# A nanobody against a YCII-related domain-containing protein

The target was a YCII-related domain-containing protein from Pseudomonadota, possibly a single domain of it: MKHFIVEARYLVPFEEIKATIPRHRAFLQKGYDLGLFLCSGPKEPATGGFLLARANSQAELEAFFEDEPFHIASLASFSFIEFQPVKRQDWTGHWFGEVRNSTI

The starting nanobody, numbered sequentially along its chain, was: EVQLVESGGGLVQAGGSLRLSCAASGFEVKRHIMYWYRQAPGKQRVVVASITTNGSTVYSNSVKGRFTISRDNAKNTVYLQMNSLKPEDTAVYYCARYRTTRRGDVEHWGQGTQVTVSS

In silico complex, binder last:
């Protein structure tokens, strides 16, 4: 299981984003139901959004986001950044898994 | 014109297995992300499995390792193989397709098939 930061960057003014937010949140709920996402929300300042995700590969996660409403409507671009969660609170281990003594 | 028809539900003992089928018409299952949802009595409908256009599969933690989603593109059918069934798996299971457009989402649902797991 690999872990990702997924970043949405708005391509249009927020007024054009606002109406699509409920659909975006409904899309995200499918990922939460499937255990793909830990948390998500708008960035501060609100130039986009941010979420913590897990998947077996980046390609799997990208395929899931094919139906994402901001993406479909060309309202935001998405980037996927894999990271190693070598340090985390113990009570999150159920989602992140075991902490490993890896080289990085 | 889009139709999804679930079948294969029934009553089964805990530890048993069932295979659900979702026959689709009016679209090609290989061109869409397909989902299995379930709705337990008094609960909200939740996603338990998905299969993407490239064939990647994702499972909720509650079913991972026990359930397998697959598709047969020639039969235009999606399957859910359910093994090691538990009483908490008792629910109506729905096959679903979402199509996202610039202006809104088009949701298509089957009528559902009841799965009852006795202890």
């Amino acid at each position: 299981m690999k872990h990702f930061i997924v970043e949405a960057r708005y391509l249009v003014p927020f007024e054009e984003i606002k109406a699509t937010i409920p659909r975006h949140r409904a899309f995200l709920q499918k990922g939460y139901d499937l255990g793909l996402f830990l948390c998500s929300g708008p960035k501060e300042p609100a130039t986009g959004g941010f979420l913590l995700a897990r998947a077996n590969s980046q390609a799997e996660l990208e395929a899931f986001f094919e139906d994402e409403p901001f993406h479909i409507a060309s309202l935001a671009s998405f980037s996927f950044i894999e990271f190693q969660p070598v340090k985390r609170q113990d009570w999150t281990g159920h989602w992140f898994g075991e902490v490993r003594n890896s080289t990085i | 014109e889009v139709q999804l028809v679930e079948s294969g539900g029934g009553l089964v003992q805990a530890g048993g297995s069932l295979r659900l089928s979702c026959a689709a018409s009016g679209f090609e299952v290989k061109r869409h992300i397909m989902y299995w949802y379930r709705q337990a009595p008094g609960k909200q409908r939740v996603v338990v499995a998905s299969i993407t256009t490239n064939g990647s599969t994702v499972y909720s933690n509650s079913v991972k390792g026990r359930f397998t989603i697959s598709r047969d593109n020639a039969k235009n059918t999606v399957y859910l193989q359910m093994n090691s069934l538990k009483p908490e798996d008792t629910a109506v299971y729905y096959c679903a397709r979402y199509r996202t457009t610039r202006r809104g989402d088009v949701e298509h649902w089957g009528q559902g098939t009841q799965v009852t797991v006795s202890s």

All structures and binding effects described here are computed predictions that only experiments could confirm.

## CDR1 and CDR3 opposite the target's helices

Ile33→Asn yielded a binder predicted to grip the target about as firmly as the starting design. In CDR1, the isoleucine had rested against the target's Phe64 and Asp67. Asparagine instead hydrogen-bonded to Asp67 and the backbone of target Ala63, while binder Gly104 lost its backbone hydrogen bond to target Arg23. The gains and losses apparently balanced, and the starting sequence remained the working design.

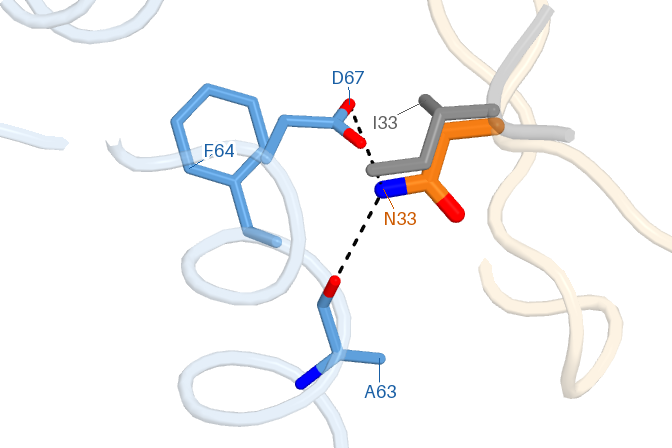
Ile33→Asn beside target Ala63, Phe64 and Asp67, with the old side chain gray, the new one orange and target residues blue. These views use one predicted model apiece and draw its polar contacts as dashes; the text counts only contacts that most of the models share.

For Tyr98→Glu, the computed verdict was a loss. This CDR3 tyrosine had leaned on target Lys30, but the mutant could not be placed reliably on the target. Although glutamate might seem a natural partner for lysine, target Asp67 also lay nearby and may have repelled it.

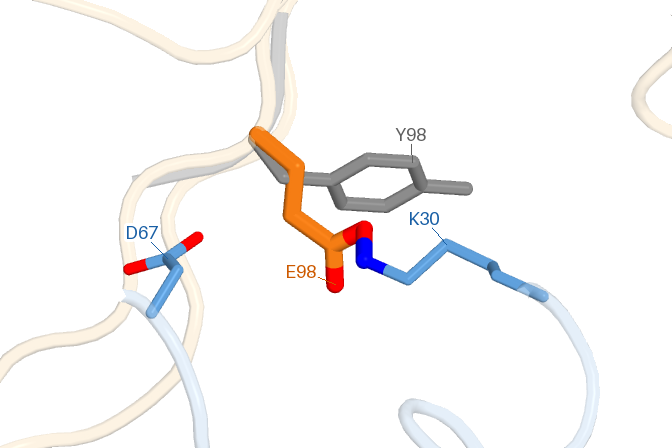
Tyr98→Glu with target Lys30 and Asp67.

Relative to the working design, Thr101→Leu made the predicted interaction much weaker. The backbone of this CDR3 threonine had hydrogen-bonded to target Arg23, and the mutant gave no dependable binding geometry. Leucine offers the same backbone groups, so the old contact did not explain so large a loss.

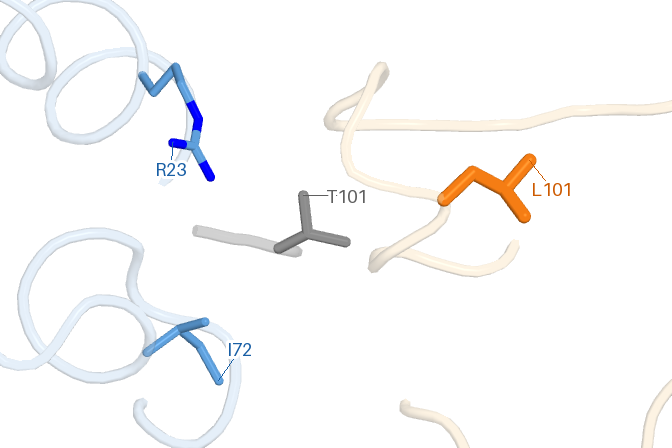
Thr101→Leu laid onto the earlier design's pose, near target Arg23 and Ile72.

## Around target Leu34, Ala63 and Phe64

The Tyr59→Leu mutant appeared, in the model, to bind more strongly than the working design. Both side chains at this CDR2 position only grazed target Leu34, but the neighbouring binder residue Ser60 now packed against it. The benefit may therefore have been indirect, with a smaller side chain letting this stretch settle against the target. Leu59 was carried forward.

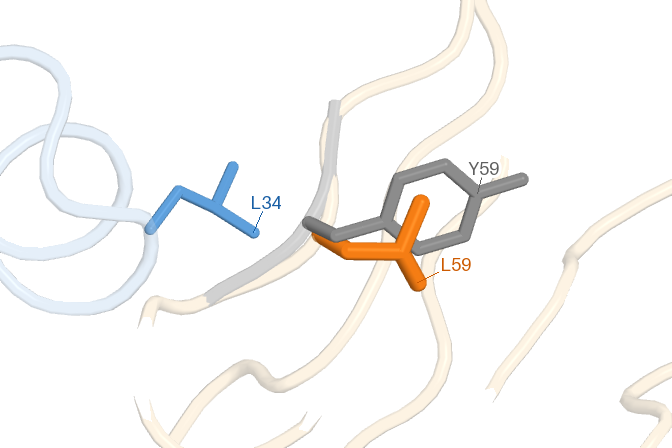
Tyr59→Leu beside target Leu34.

When Ile33→Gln was modelled, the complex was stabilized. Where isoleucine had packed against target Phe64, glutamine hydrogen-bonded to that residue's backbone. Binder Thr53 also engaged target Glu66 more fully, and binder Glu107 gained a salt bridge to target Lys30. Glutamine carries the same amide as asparagine on a longer stem, and that reach may have mattered, although the two were tested in slightly different backgrounds. Gln33 joined Leu59 in the working design.

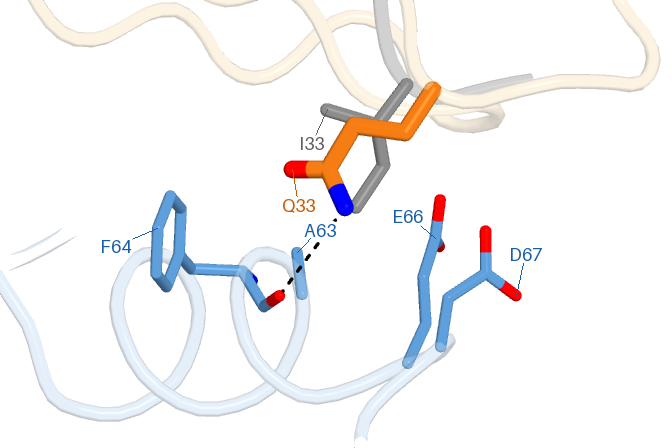
Ile33→Gln with target Ala63, Phe64, Glu66 and Asp67.

Thr52→Asp was a large loss for predicted binding. The CDR2 threonine had sat against target Ala63, which aspartate scarcely reached, and the adjacent binder Thr53 lost its hydrogen bonds and packing with target Glu66. A carboxylate was probably ill suited to a small nonpolar patch on an otherwise acidic helix. Thr52 was retained.

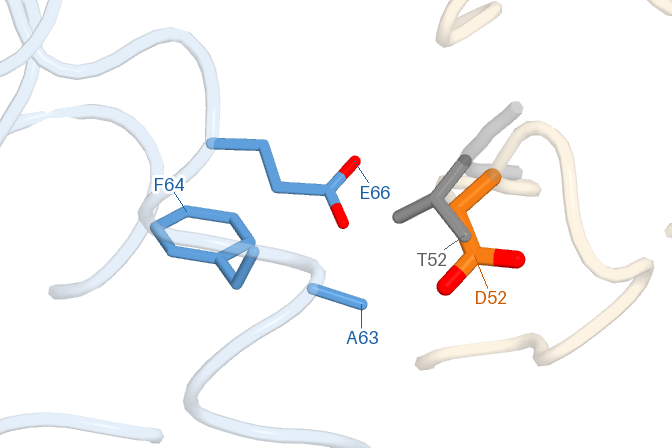
Thr52→Asp with target Ala63, Phe64 and Glu66.

## CDR3 along target Arg23 and Lys30

Asp105→Gly gave a binder expected to hold the target about as firmly as the working design. The aspartate had packed against target Arg23 and formed a salt bridge with it, whereas glycine made only glancing contact. Among other shifts, binder Tyr35 gained a hydrogen bond to target Asp67. That bond may have compensated, or the bridge may have been worth little, as is common where water competes for the charges. The substitution was not kept.

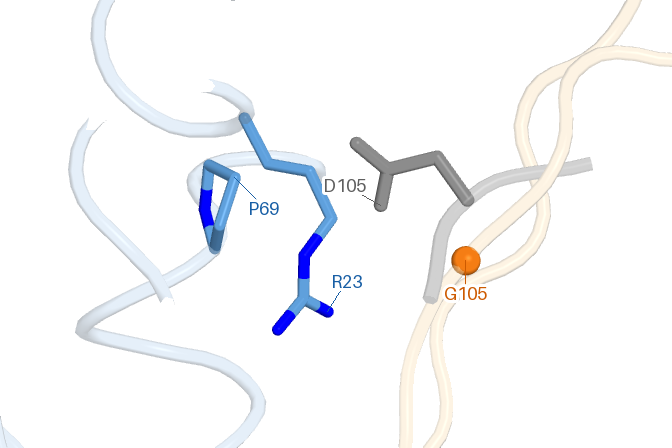
Asp105→Gly near target Arg23 and Pro69.

The computed verdict on Tyr98→Met was neutral. The tyrosine now lay against target Lys30 and Asp67, which methionine merely brushed, and binder Thr53 lost part of its contact with target Glu66. Since the ring could go at little cost, the earlier loss with glutamate more likely reflected the added charge. Tyr98 stayed.

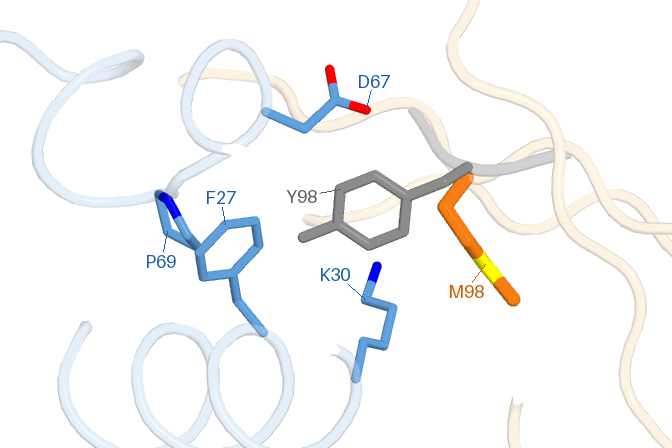
Tyr98→Met among target Phe27, Lys30, Asp67 and Pro69.

Compared with the working design, Tyr98→Phe/Arg102→Glu made the modelled interaction neither stronger nor weaker. Phenylalanine kept the packing against target Lys30 but not Asp67. Glutamate still lay against target Ala73, without the hydrogen bonds that Arg102 had made to that residue's backbone and to target Arg23. Binder Glu107 also lost its salt bridge to Lys30. These polar contacts seemed dispensable here, and neither substitution was adopted.

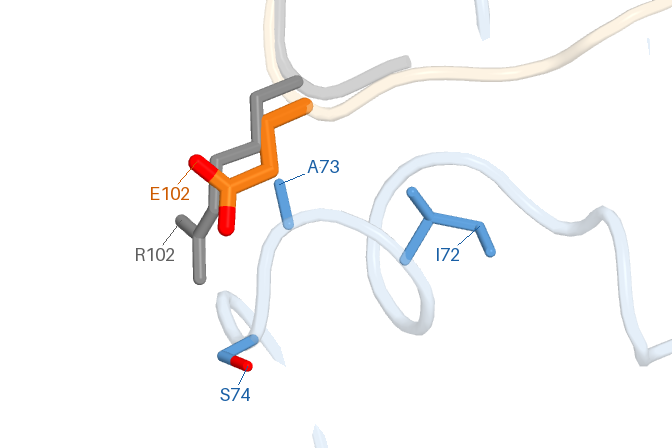
Arg102→Glu beside target Ile72, Ala73 and Ser74.

## The acidic helix and the edges of the site

The Thr53→Asn mutant appeared in the prediction to bind less strongly than the working design. Threonine had held target Glu66 through packing and through side-chain and backbone hydrogen bonds. Asparagine hardly met it, and binder Gln33 lost its bond to the backbone of target Phe64. Polarity alone was apparently not enough at this CDR2 position without a geometry that suited the glutamate.

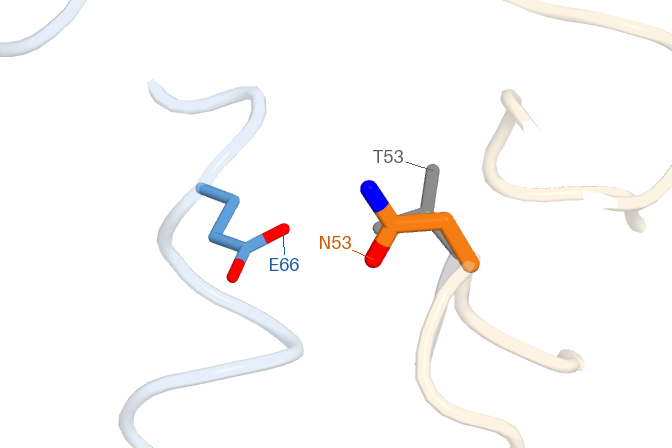
Thr53→Asn opposite target Glu66.

Modelling Tyr35→Met/Thr57→His greatly destabilized the complex. Methionine in CDR1 still packed against target Lys30, and histidine in CDR2 remained as marginal to target Glu60 as threonine had been. Binder Gln33 switched its hydrogen bond from the target's Phe64 backbone to Asp67, and framework Val47 lost packing with target Asp33. These modest changes did not account for the size of the loss, and neither substitution could be singled out.

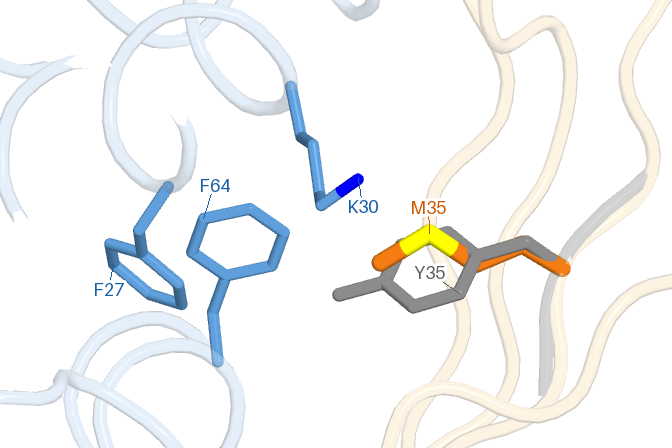
Tyr35→Met with target Phe27, Lys30 and Phe64.

Arg102→Asp was predicted to be binding-neutral. The CDR3 arginine had engaged target Arg23 and Ala73, whereas aspartate found no lasting partner. Together with the earlier glutamate, this suggested that position 102 contributed little despite its contacts. The working design was unchanged.

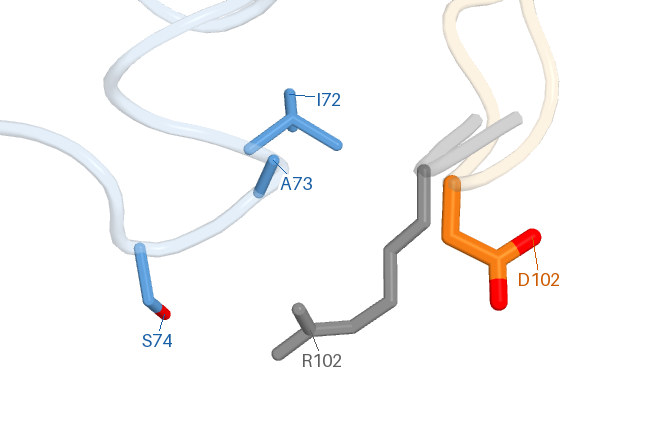
Arg102→Asp near target Ile72, Ala73 and Ser74.

Ser56→Val produced a binder whose computed grip was about as firm as that of the working design. Serine in CDR2 had only skimmed target Glu60 and Ala63, and valine packed against both. The added contact may have been offset by the cost of shielding a carboxylate from water. Valine was not carried forward.

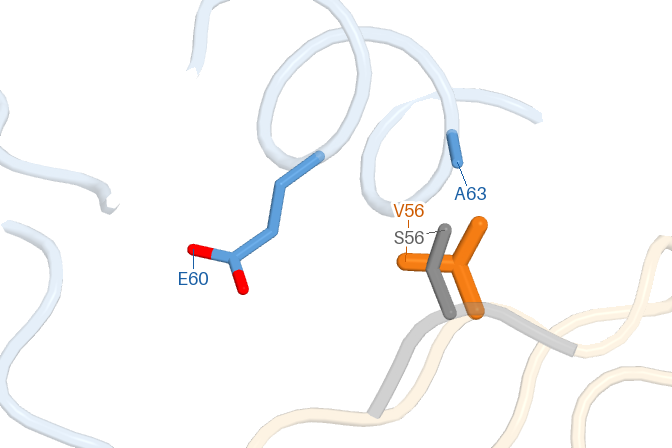
Ser56→Val beside target Glu60 and Ala63.

## CDR2 across target Leu34, Leu36 and Phe64

For Thr53→Arg/Val58→Leu, the computed verdict was a large gain. Arginine replaced the threonine's contacts at target Glu66 with salt bridges to both Glu66 and Asp67. Leucine preserved the valine's packing against target Leu34, Leu36 and Glu60 and extended it to Phe64. Some contacts lapsed, including the hydrogen bond from binder Gln33 to the Phe64 backbone. Charge pairing and fuller hydrophobic packing were both plausible causes, but neither substitution was tested alone. Both entered the working design.

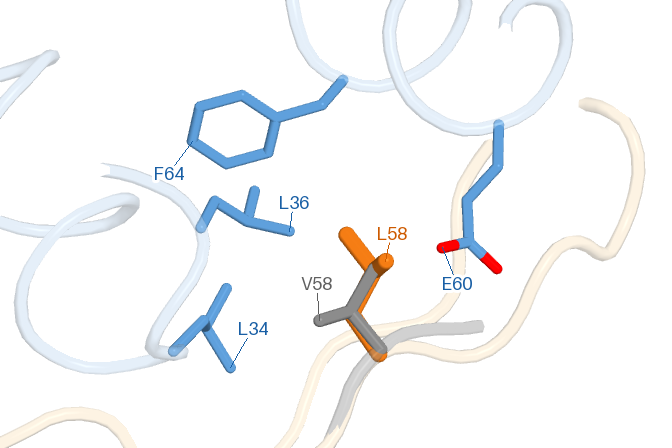
Val58→Leu among target Leu34, Leu36, Glu60 and Phe64.

Relative to this new working design, Ser50→Phe/Thr57→Arg weakened the predicted interaction. Phenylalanine packed against target Leu34 and Phe64, where serine had only grazed Leu34, and position 57 stayed at the fringe of target Glu60. Binder Gln33 traded its packing against Phe64 for hydrogen bonds along that helix, framework Tyr37 lost a hydrogen bond to target Lys30, and binder Ser56 lost its packing with Glu60. The ring may have crowded an already filled region, though the arginine could also have contributed. The pair was set aside.

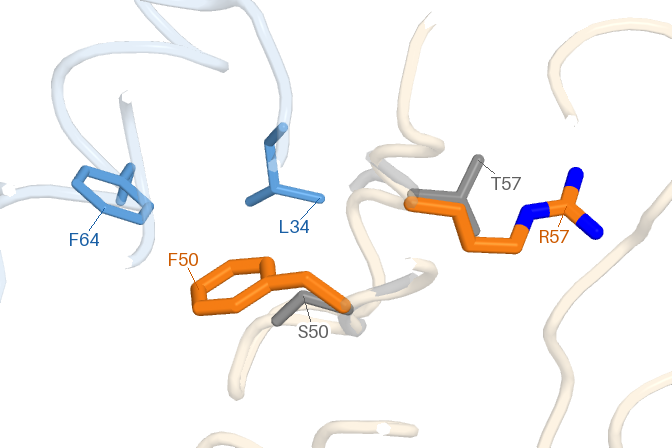
Ser50→Phe/Thr57→Arg with target Leu34 and Phe64.

## CDR3 and its neighbouring loops

When Thr100→Asp/Thr101→Pro was modelled, the stability of the complex was essentially unaffected. Thr100 had packed against target Asp67, Pro69 and Ile72 and hydrogen-bonded to the Asp67 backbone, while Thr101 had bonded to target Arg23. Neither replacement kept a persistent contact. Binder Arg53 also lost its bridge to Asp67, but binder Tyr35 gained a hydrogen bond there. The rest of the interface seemed able to absorb the release of this segment. Both threonines were retained.

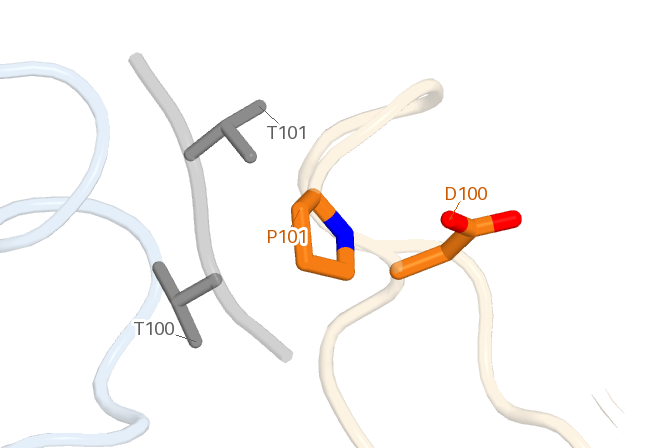
Thr100→Asp/Thr101→Pro with the old binder laid onto the new pose and no target residue close enough to draw.

Leu58→His/Glu107→Trp was a large loss for computed binding. Histidine kept contact with target Leu34 and Leu36 but not Glu60 or Phe64, and tryptophan in CDR3 replaced the salt bridge to target Lys30 with packing. The framework loosened too: Tyr37 and Val47 lost their contacts with Lys30, and Val47 its backbone hydrogen bond to target Asp33. A polar ring on the hydrophobic patch, added bulk beside the lysine, or both may have been responsible.

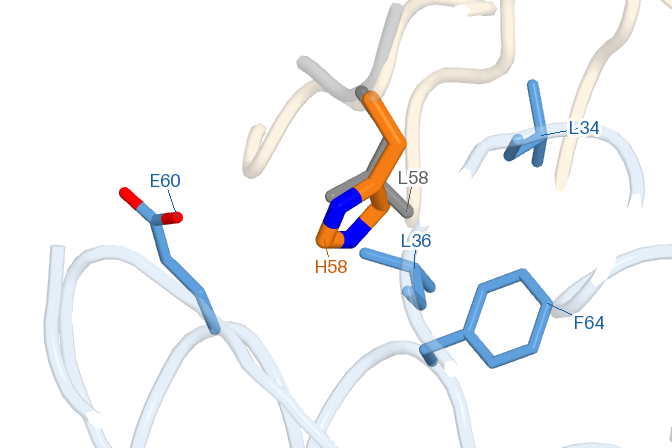
Leu58→His among target Leu34, Leu36, Glu60 and Phe64.

Gln33→Val/Thr100→Ile yielded a binder predicted to grip far less firmly than the working design. Valine gave up the glutamine's packing against target Phe64 and only brushed Asp67, while isoleucine retained just target Ile72 from the threonine's partners. Binder Leu58 also parted from Phe64, and binder Thr101 lost its bond to target Arg23. Because the contacts of positions 100 and 101 had been shed before without penalty, uncovering Phe64 was a plausible cause, although the substitutions were not separated.

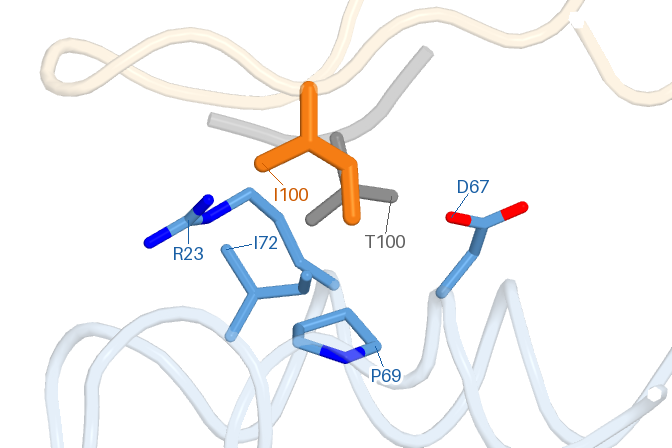
Thr100→Ile with target Arg23, Asp67, Pro69 and Ile72.

The verdict computed for Thr101→Pro/Gly104→Pro was neutral. Pro101 exchanged the backbone hydrogen bond to target Arg23 for packing against target Ile72, and Pro104 lost the glycine's faint contact with Arg23. Binder Arg53 and Thr100 gave up polar contacts with target Asp67, while binder Tyr35 again gained one. Tolerance of these rigid residues suggested that the earlier loss with Leu101 involved more than a missing hydrogen bond. The prolines were not kept.

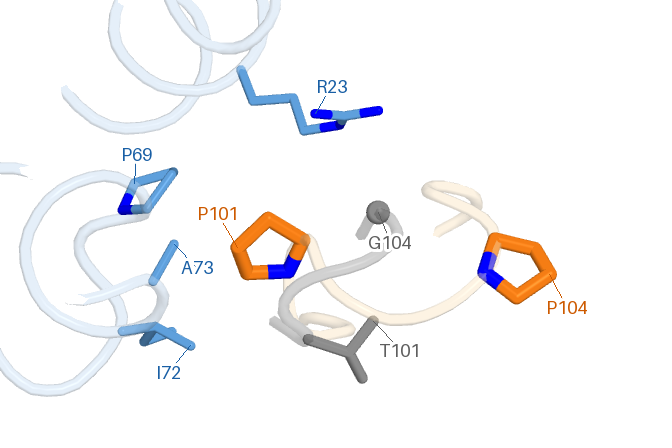
Thr101→Pro/Gly104→Pro near target Arg23, Pro69, Ile72 and Ala73.

## The interface as a whole

The best design carried Ile33→Gln/Thr53→Arg/Val58→Leu/Tyr59→Leu. Its interface was modelled with confidence, and it was predicted to bind far more strongly than the starting nanobody.

Its sequence was: EVQLVESGGGLVQAGGSLRLSCAASGFEVKRHQMYWYRQAPGKQRVVVASITRNGSTLLSNSVKGRFTISRDNAKNTVYLQMNSLKPEDTAVYYCARYRTTRRGDVEHWGQGTQVTVSS

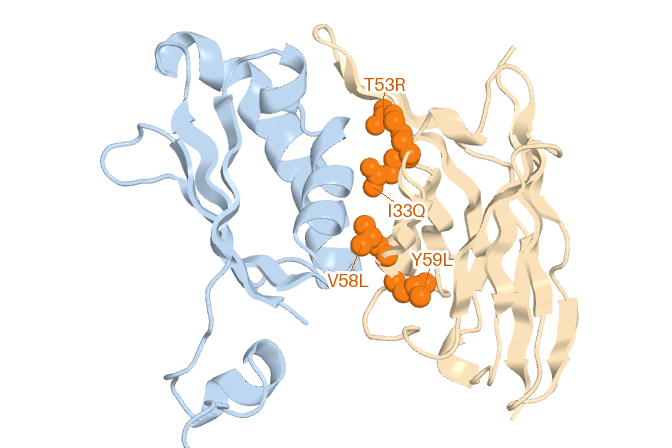
The whole final complex, with the target pale blue, the binder pale orange and the side chains that differ from the start as orange spheres.

The predictions favoured a binder anchored through CDR2. They preferred Arg53 facing target Glu66 and Asp67, together with aliphatic Leu58 on the patch formed by target Leu34, Leu36 and Phe64. Small, uncharged Thr52 suited target Ala63, Gln33 had the length to meet Phe64, and Leu59 seemed to help indirectly. Binder Tyr35, Tyr37, Val47 and Glu107 surrounded target Lys30, alongside position 98, which accepted uncharged aromatic residues or methionine. Positions 56, 102 and 105 tolerated the substitutions tried.

The predictions disfavoured acidic side chains at binder positions 52 and 98, asparagine at 53 and leucine at 101. They also disfavoured Met35 with His57, Phe50 with Arg57, His58 with Trp107, and Val33 with Ile100, each judged only as a pair. Overall, they favoured positive charge within reach of the target's acidic helix, combined with close nonpolar cover over the neighbouring hydrophobic patch.